# Changing a nanobody against an Arcobacteraceae lysozyme

The target, lysozyme from Arcobacteraceae: MQYSINKQGLELIKHFEALKLEAYQDSVGIWTIGWGHTSRQDGTVYEGQVITQEEAEVLLKKDLIHFEARVKELVSVPINENQFSALVSFAFNIGIGNLKSSTLLKHLNLQDEFNASKEFVKWSKAGGTRLKGLVRRRVSERNLFCSFTRIIVEELAEDWKDNYLNI

The starting nanobody, numbered sequentially along its chain: QVQLQESGGGLVQAGGSLRLSCAASGRTSSINLMGWYRQAPGKERELVATINRDGDSGYADSVRGRFTIARDNAKNTVYLQMNSLNPEDTAVYYCNAFLKEGSYLKFSQYWGQGTQVTVSS

This is the structural model for those sequences.
Amino acid sequence: MQYSINKQGLELIKHFEALKLEAYQDSVGIWTIGWGHTSRQDGTVYEGQVITQEEAEVLLKKDLIHFEARVKELVSVPINENQFSALVSFAFNIGIGNLKSSTLLKHLNLQDEFNASKEFVKWSKAGGTRLKGLVRRRVSERNLFCSFTRIIVEELAEDWKDNYLNI
Amino acid sequence: QVQLQESGGGLVQAGGSLRLSCAASGRTSSINLMGWYRQAPGKERELVATINRDGDSGYADSVRGRFTIARDNAKNTVYLQMNSLNPEDTAVYYCNAFLKEGSYLKFSQYWGQGTQVTVSS
């Protein structure tokens, strides 16, 4: 079966990535547009550039082709489309290198889907600090991975650490 | 194609040990993952343990610390050492192998015929 990110996976990425139709520089000065498309990827983002939402979607799908290919190479066991899409979203945000070395992937490739699913939320720190926004994103990816009906997490319950970090 | 042959099942008293073997033949160099599953009467088949080509292993929580999976690449054989057995371990144990086609998410799966393990109290 040919896998590409499904609708739920694409909506997950779009939900957590800000859409910018005008080029801007990120915190380290890299020109960025759309859903996180950067000039490092193909050198085409420039000051003053404006795109449509349709163009932003083309850029996102183009950017995802690489991540899709890499996830297919790294996964060595059968997975469903939701699991594939969750991993693509995860790799898009944390990077292929981090997925490759992750305990998540090691568990998955031993068919330990339950313990693999518990690893998503551990990838929620920036600068040594766990950020609630990243926790929401990782739990949403876990929900997709587990094929839950409700995927996107907008708010964390007060006891979220017991639910997500103790399993 | 891959053929899998289990052996080593039988009757054992609670607290005892058994060692299962699964010999693989055919396209064995293409096997990505081998493992053991079990099915008790009236229950769904469940994963017990897996081992990849590099020797990394995974275990179901119910057997962790009691069961050990090991691989002998020269013989294309995977072993399941089962210690501290209890009556809840009674099941038919099946050997399983997955083969991955290149860089695609396309797999072939093969099963052995099963071997009975019965643990008496």
């Amino acid at each position: 079966m040919q896998y590409s990110i499904n609708k739920q996976g694409l909506e997950l990425i779009k939900h957590f990535e800000a859409l910018k139709l005008e080029a801007y520089q990120d915190s380290v000065g890299i020109w960025t547009i759309g859903w996180g498309h950067t000039s490092r990827q193909d050198g085409t983002v420039y000051e003053g550039q404006v795109i449509t939402q349709e163009e932003a979607e083309v850029l996102l799908k183009k950017d995802l082709i690489h991540f899709e290919a890499r996830v297919k190479e790294l996964v060595s066991v059968p997975i469903n489309e939701n699991q594939f899409s969750a991993l693509v979203s995860f790799a898009f945000n944390i990077g292929i290198g981090n997925l490759k070395s992750s305990t998540l992937l090691k568990h998955l490739n031993l068919q330990d889907e339950f313990n693999a699913s518990k690893e998503f939320v551990k990838w929620s720190k920036a600068g040594g600090t766990r950020l609630k926004g990243l926790v929401r994103r990782r739990v949403s990816e876990r929900n997709l991975f587990c094929s839950f009906t409700r995927i996107i997490v907008e708010e964390l319950a007060e006891d979220w650490k017991d639910n997500y970090l103790n399993i | 194609q891959v053929q899998l042959q289990e052996s080593g099942g039988g009757l054992v008293q609670a607290g005892g040990s058994l060692r299962l073997s699964c010999a693989a033949s055919g396209r064995t160099s293409s096997i990505n993952l081998m493992g053991w599953y079990r099915q008790a009467p009236g229950k769904e088949r469940e994963l017990v343990a897996t081992i990849n080509r590099d020797g990394d292993s995974g275990y179901a929580d119910s057997v962790r610390g009691r069961f050990t999976i090991a691989r002998d690449n020269a013989k294309n054989t995977v072993y399941l050492q089962m210690n501290s057995l209890n009556p809840e371990d009674t099941a038919v144990y099946y050997c399983n192998a997955f083969l991955k086609e290149g860089s695609y998410l396309k797999f072939s799966q093969y099963w052995g015929q099963g071997t009975q393990v019965t643990v008496s109290s």

Every structure and binding change here is a computed prediction, unconfirmed by measurement.

## 1. Positions 100 and 103

In the binder's CDR3 loop, Lys100 hydrogen-bonds to the backbone of target Lys72, Glu73 and Val75, while Ser103 grazes the first two. Are aspartate in place of Lys100 and asparagine in place of Ser103 a good idea?

Predicted binding drops sharply, and no reliable pose emerges. Aspartate cannot donate lysine's hydrogen bonds, a likely cause, though the two changes share any blame.

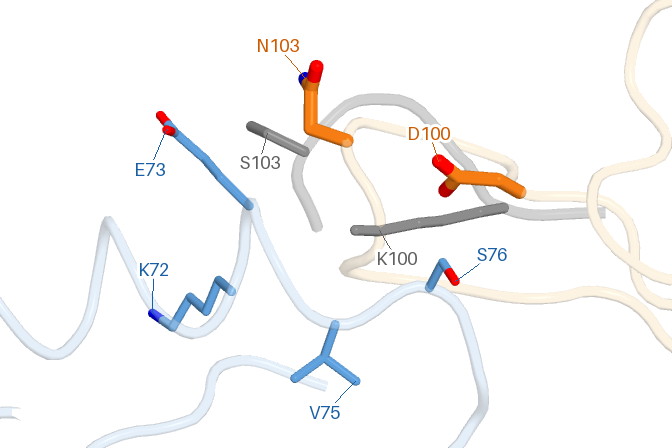
Asp100 and Asn103 laid onto the earlier pose near target Lys72, Glu73, Val75 and Ser76, with old side chains gray, new ones orange and target residues blue. Here and below, any dashes link polar atoms that lie close in one sampled model; only those that persist from model to model count as bonds in the text.

## 2. Position 106

The binder's Lys106, in CDR3, has no lasting contact with the target. Does binding get worse or better with asparagine in its place?

Neither, the prediction says. Asparagine also finds no steady partner, which probably explains the indifference. The starting design stays.

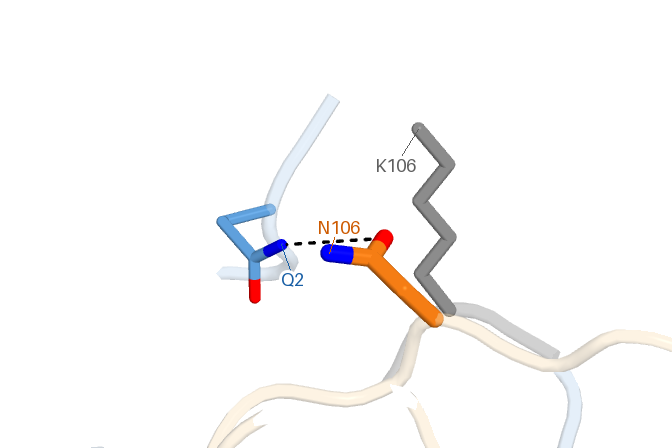
Asparagine in place of binder Lys106, with target Gln2.

## 3. Positions 56 and 105

Asp56, in CDR2, rests against target Lys106 and Leu110. Leu105, in CDR3, nestles among target Tyr3, Lys72, Val75, Ile79 and Phe84. With isoleucine in place of Asp56 and tyrosine in place of Leu105, does the binder hold more tightly?

No, less tightly by prediction, and its placement becomes uncertain. Isoleucine removes a negative charge beside a lysine, and tyrosine may crowd a largely greasy pocket. Either could be responsible.

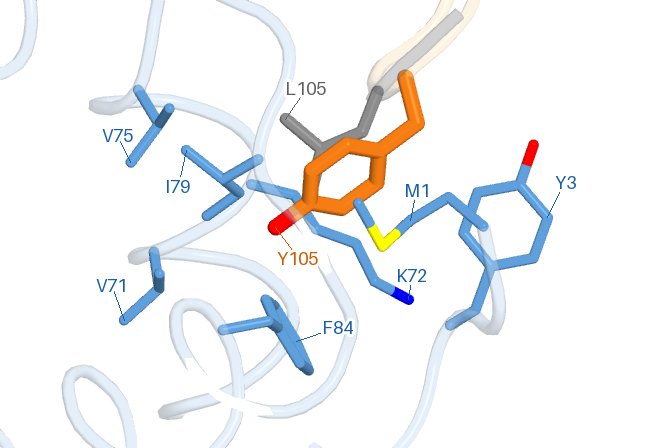
Tyrosine in place of Leu105, with target residues including Tyr3, Val75, Ile79 and Phe84.

## 4. Position 58

Gly58, in CDR2, only brushes target Leu110. What is the verdict on alanine in its place?

Favorable: predicted binding goes up, making this the best design so far. Ala58 packs against target Leu110 and Asp112, and binder Tyr104 now reaches target Gln2. The added methyl group probably fills a small gap.

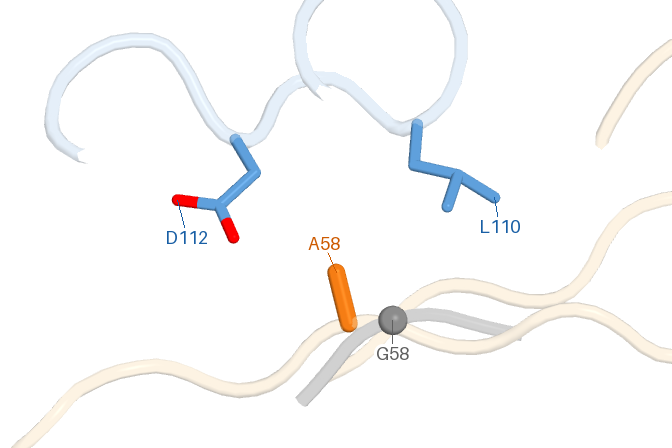
Alanine in place of Gly58, with target Leu110 and Asp112.

## 5. Positions 100 and 104

Binder Lys100 keeps its backbone hydrogen bonds and also touches target Ser76, while Tyr104, in CDR3, lies against target Gln2. Does binding drop with isoleucine in place of Lys100 and aspartate in place of Tyr104?

Yes, steeply in the prediction, with no trustworthy pose. Suspicion again falls on losing lysine's amino group, although this variant cannot separate the changes.

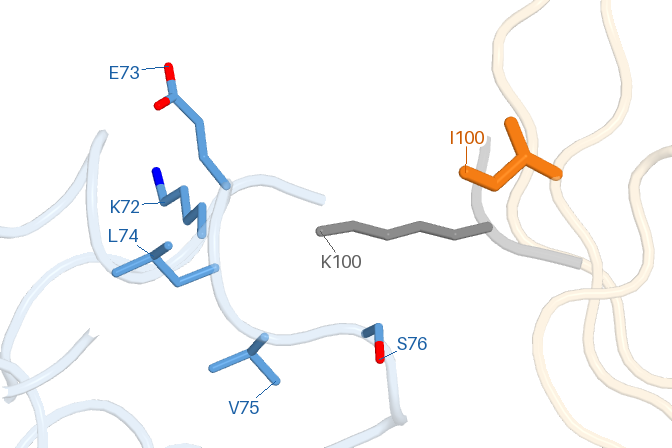
Isoleucine in place of Lys100, laid onto the earlier pose near target Lys72 through Ser76.

## 6. Position 100

Binder Lys100 meets the target backbone at Lys72, Glu73 and Val75, where a helix gives way to a loop. Is leucine in its place expected to increase affinity?

No, a large decrease is expected, and the pose is again unreliable. This time the change stands alone. A helix end exposes carbonyl oxygens that welcome a positive hydrogen-bond donor, which would explain why variants with aspartate, isoleucine and leucine all fare badly.

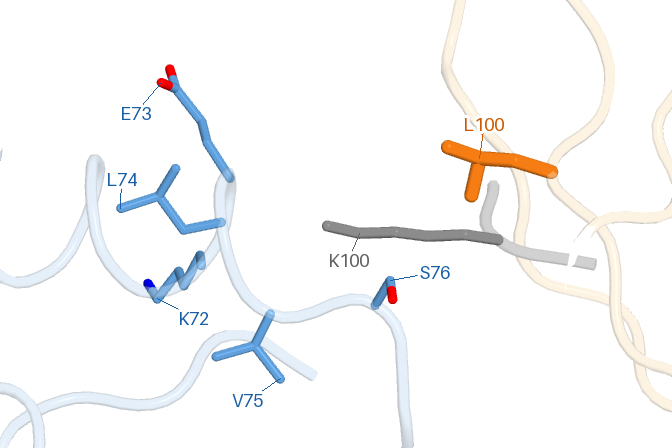
Leucine in place of Lys100, laid onto the earlier pose near target Lys72 through Ser76.

## 7. Position 98

Phe98, in CDR3, sits against the target's loop residues Pro78 and Gln111. Is isoleucine in its place a good idea or a bad one?

A good one: predicted affinity rises, and Ile98 joins Ala58 in the best design so far. Its partners are unchanged, so contacts alone don't explain the gain. The smaller hydrophobic side chain may simply fit more comfortably.

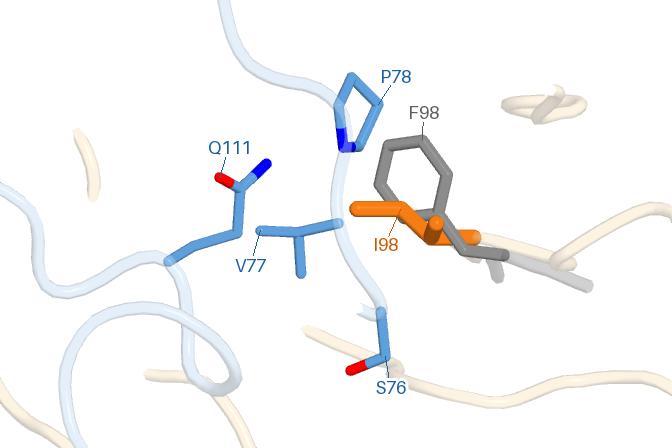
Isoleucine in place of Phe98, with target Ser76, Val77, Pro78 and Gln111.

## 8. Position 109

Binder Gln109, in CDR3, just skims target Pro78. Would asparagine in its place make binding worse or better?

Most likely neither, by prediction. The shorter amide loses that faint contact, which apparently contributes little. Gln109 stays.

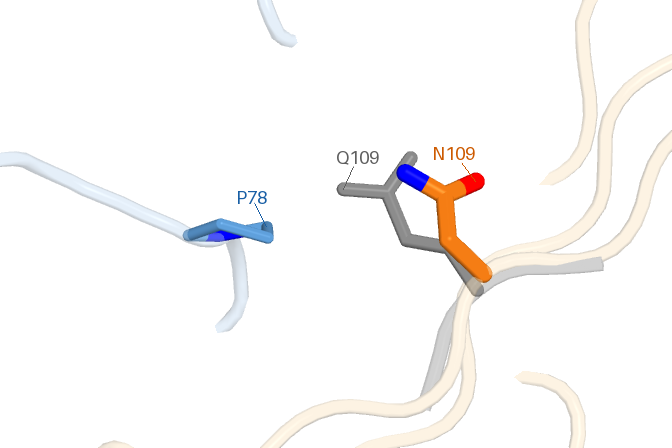
Asparagine in place of Gln109, with target Pro78.

## 9. Position 103

Binder Ser103 lies at the fringe of target Lys72 and Glu73. Does isoleucine in its place bind more tightly than the best design so far?

No, the modelled grip is about the same, so serine remains. Isoleucine makes the same glancing contacts, probably burying little of its extra surface.

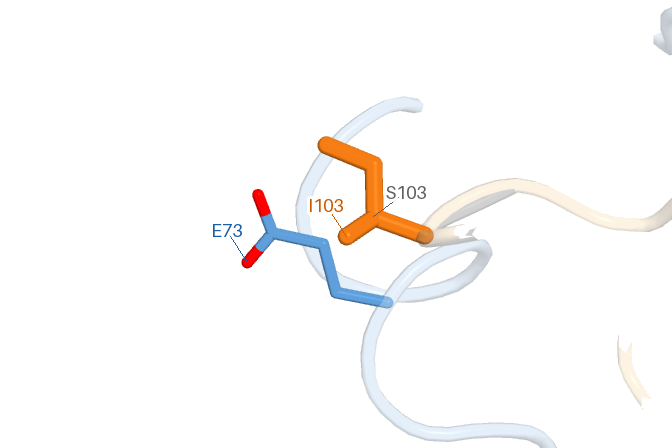
Isoleucine in place of Ser103, with target Glu73.

## 10. Position 105

Binder Leu105 currently packs against target Lys72, Val75, Ile79 and Phe84. What verdict does methionine in its place earn?

Neutral: predicted binding is flat, and leucine stays. Methionine keeps those partners and adds target Tyr3, suggesting that a flexible hydrophobic chain of similar size serves equally well.

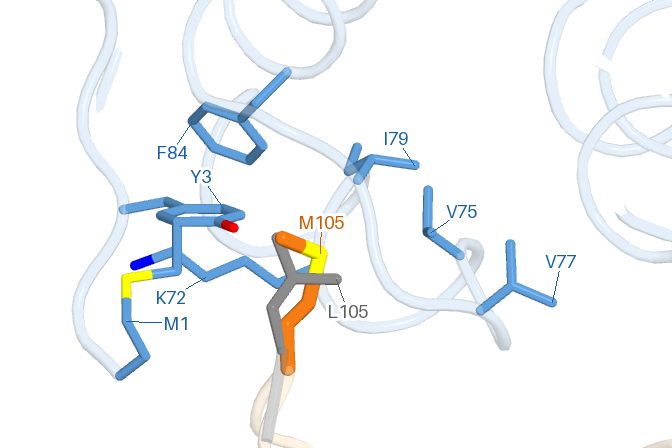
Methionine in place of Leu105, with target residues including Tyr3, Val75, Ile79 and Phe84.

## 11. Positions 104 and 105

Binder Tyr104 now only grazes target Lys72, while Leu105 occupies its pocket. Does binding fall with proline in place of Tyr104 and methionine in place of Leu105?

No, it is predicted to hold steady, and neither change is kept. Proline packs against target Lys72, methionine gains target Met1 and Tyr3 but loses Phe84, and binder Lys100 touches target Ser76. The aromatic ring at 104 looks dispensable.

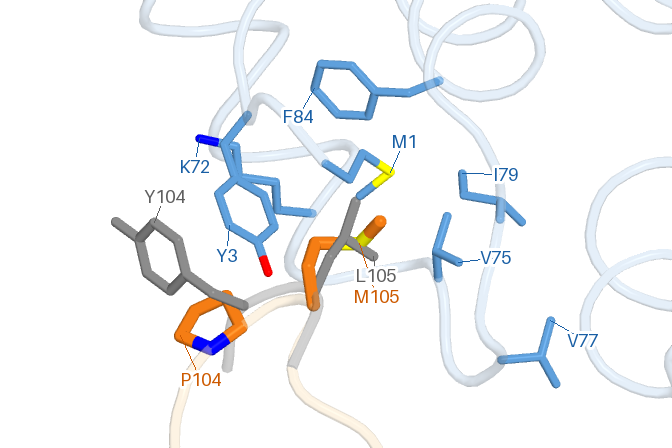
Pro104 and Met105, with target residues including Met1, Tyr3, Lys72 and Ile79.

## 12. Positions 103 and 106

Binder Ser103 skims target Lys72 and Glu73, and binder Lys106 has no steady partner. Should isoleucine in place of Ser103, together with asparagine in place of Lys106, increase affinity?

Yes, an increase is expected, and both enter the best design so far. Ile103 remains peripheral, but Asn106 hydrogen-bonds to target Gln2, and binder Tyr104 packs against target Glu73. Neither change helped alone, though asparagine was tried on an earlier design, so perhaps they reposition the loop together.

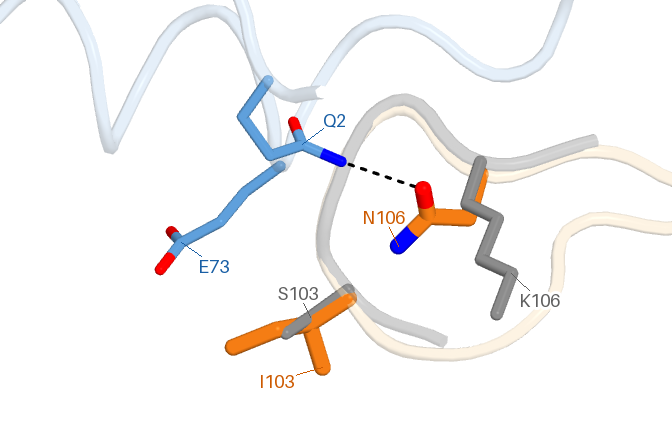
Ile103 and Asn106, with target Gln2 and Glu73.

## 13. Position 33

Leu33, in CDR1, presses against target Leu110 and Gln111. Is proline in its place good or bad for binding?

Bad: predicted binding drops. Pro33 touches target Val77 instead, as does binder Ile98, while binder Asp56 loses target Leu110. Proline probably lacks the reach to cover that leucine and may also strain the backbone.

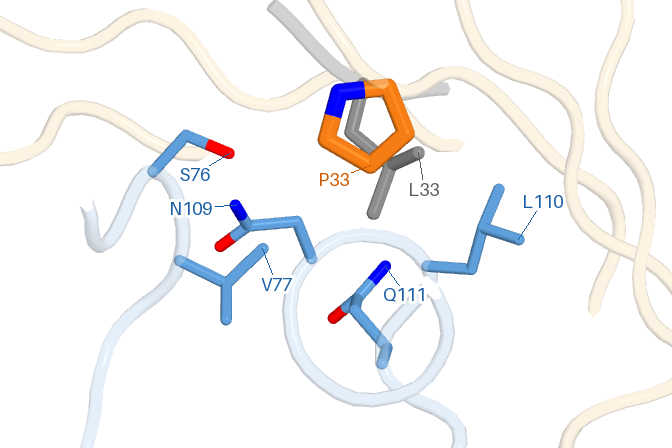
Proline in place of Leu33, with target Val77, Leu110, Gln111 and neighbors.

## 14. Positions 33 and 57

Binder Leu33 covers target Leu110 and Gln111, while Ser57, in CDR2, hardly reaches Leu110. Is binding worse or better with glutamine in place of Leu33 and tyrosine in place of Ser57?

Much worse, according to the prediction. Gln33 still touches target Leu110 and hydrogen-bonds to Gln111 and the Asn109 backbone, while Tyr57 stays marginal. Binder Thr50 and Gln109 gain contacts, but Asp56 loses target Lys106. The contacts don't readily explain so large a loss. Burying a polar amide may be costly, though tyrosine could also contribute.

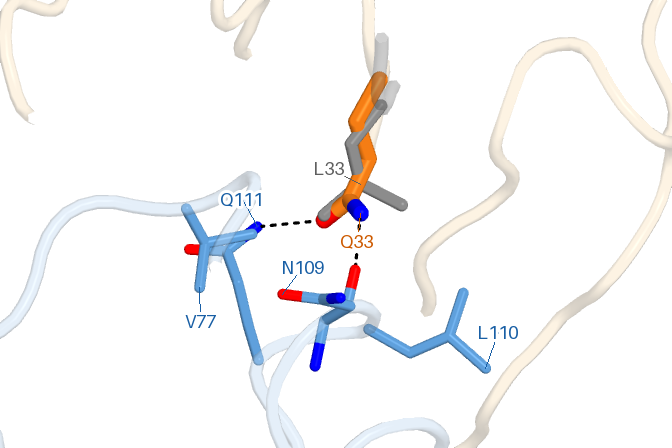
Glutamine in place of Leu33, with target Val77, Asn109, Leu110 and Gln111.

## 15. Positions 33 and 105

The binder's Leu33 rests on target Leu110 and Gln111, and its Leu105 fills the pocket around target Val75, Ile79 and Phe84. Do proline in place of Leu33 and arginine in place of Leu105 tighten binding?

No, modelled binding is far weaker. Pro33 touches target Val77 and Gln111, and Arg105 makes no lasting contact. Binder Asn96 and Ile103 gain contacts, while Leu47 and Tyr104 lose some. Proline alone cost less, so arginine probably adds to the damage by leaving the hydrophobic pocket empty.

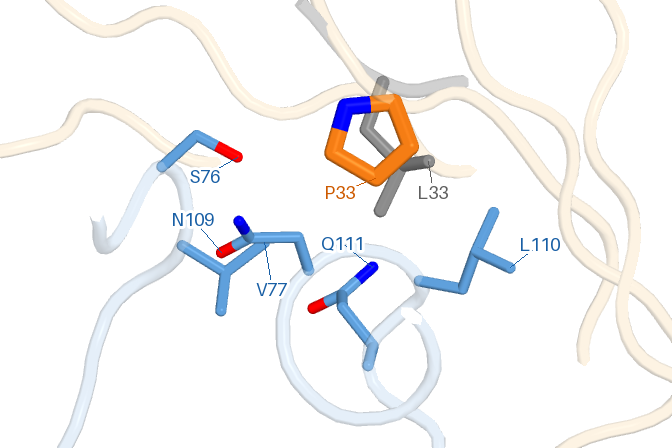
Proline in place of Leu33, with target Ser76, Val77, Asn109, Leu110 and Gln111.

## 16. Position 104

Binder Tyr104 now spreads over target Gln2, Ala69, Lys72 and Glu73. How does aspartate in its place rate?

Neutral: computed binding is level, and tyrosine stays. Aspartate only brushes target Lys72, so the ring's contacts seem to add little. This also points to the loss of Lys100 as the trouble in variant 5.

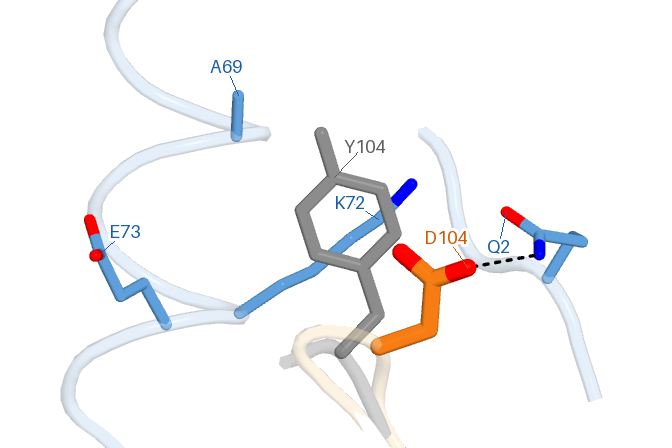
Aspartate in place of Tyr104, with target Gln2, Ala69, Lys72 and Glu73.

## 17. Position 52

Asn52, in CDR2, leans on target Leu110. Does binding drop with leucine in its place?

Yes, a drop is predicted. Leu52 still touches target Leu110, but binder Asp56 loses that contact and Tyr104 loses target Gln2. Asparagine's polar group may help shape CDR2 in a way leucine cannot.

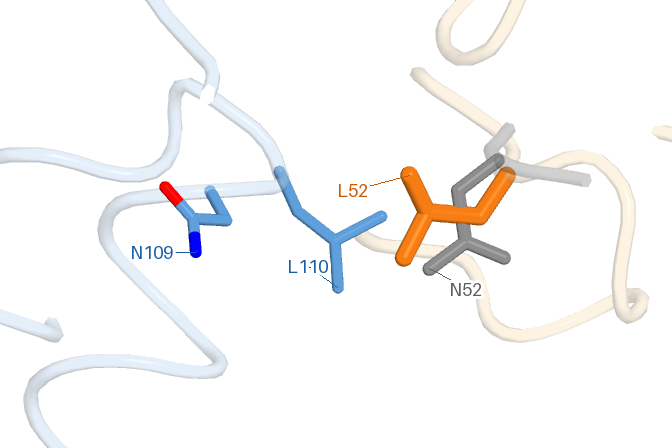
Leucine in place of Asn52, with target Asn109 and Leu110.

## What this target wants

The best design overall is variant 12, carrying Ala58, Ile98, Ile103 and Asn106. It is predicted to bind far better than the start, with a confidently modelled interface.

Its sequence: QVQLQESGGGLVQAGGSLRLSCAASGRTSSINLMGWYRQAPGKERELVATINRDGDSAYADSVRGRFTIARDNAKNTVYLQMNSLNPEDTAVYYCNAILKEGIYLNFSQYWGQGTQVTVSS

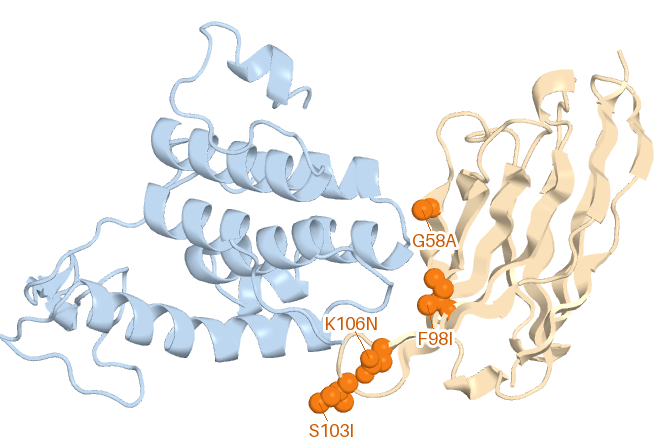
The final complex, with the target pale blue, the binder pale orange and changed side chains as orange spheres.

The predictions favor lysine at binder position 100, donating hydrogen bonds to the target backbone at Lys72, Glu73 and Val75. Nearby, they favor leucine or methionine at 105, in the pocket lined by target Val75, Ile79 and Phe84.

Around target Leu110 and Gln111, they favor modest hydrophobic side chains: the binder's Leu33, Ala58 and Ile98, the last also meeting target Pro78. Polar binder residues complete this patch: Asn52, Thr50 bonding to the Leu110 backbone, and Asp56 forming a salt bridge with target Lys106. The binder's Phe107 and framework Leu47 also make contact but are untested.

At the edge, binder Ile103 and Asn106 are favored as a pair, while positions 104 and 109 tolerate the changes tried. The predictions argue against replacing Lys100, putting proline at 33 or leucine at 52, and, less conclusively, against glutamine at 33 and tyrosine or arginine at 105.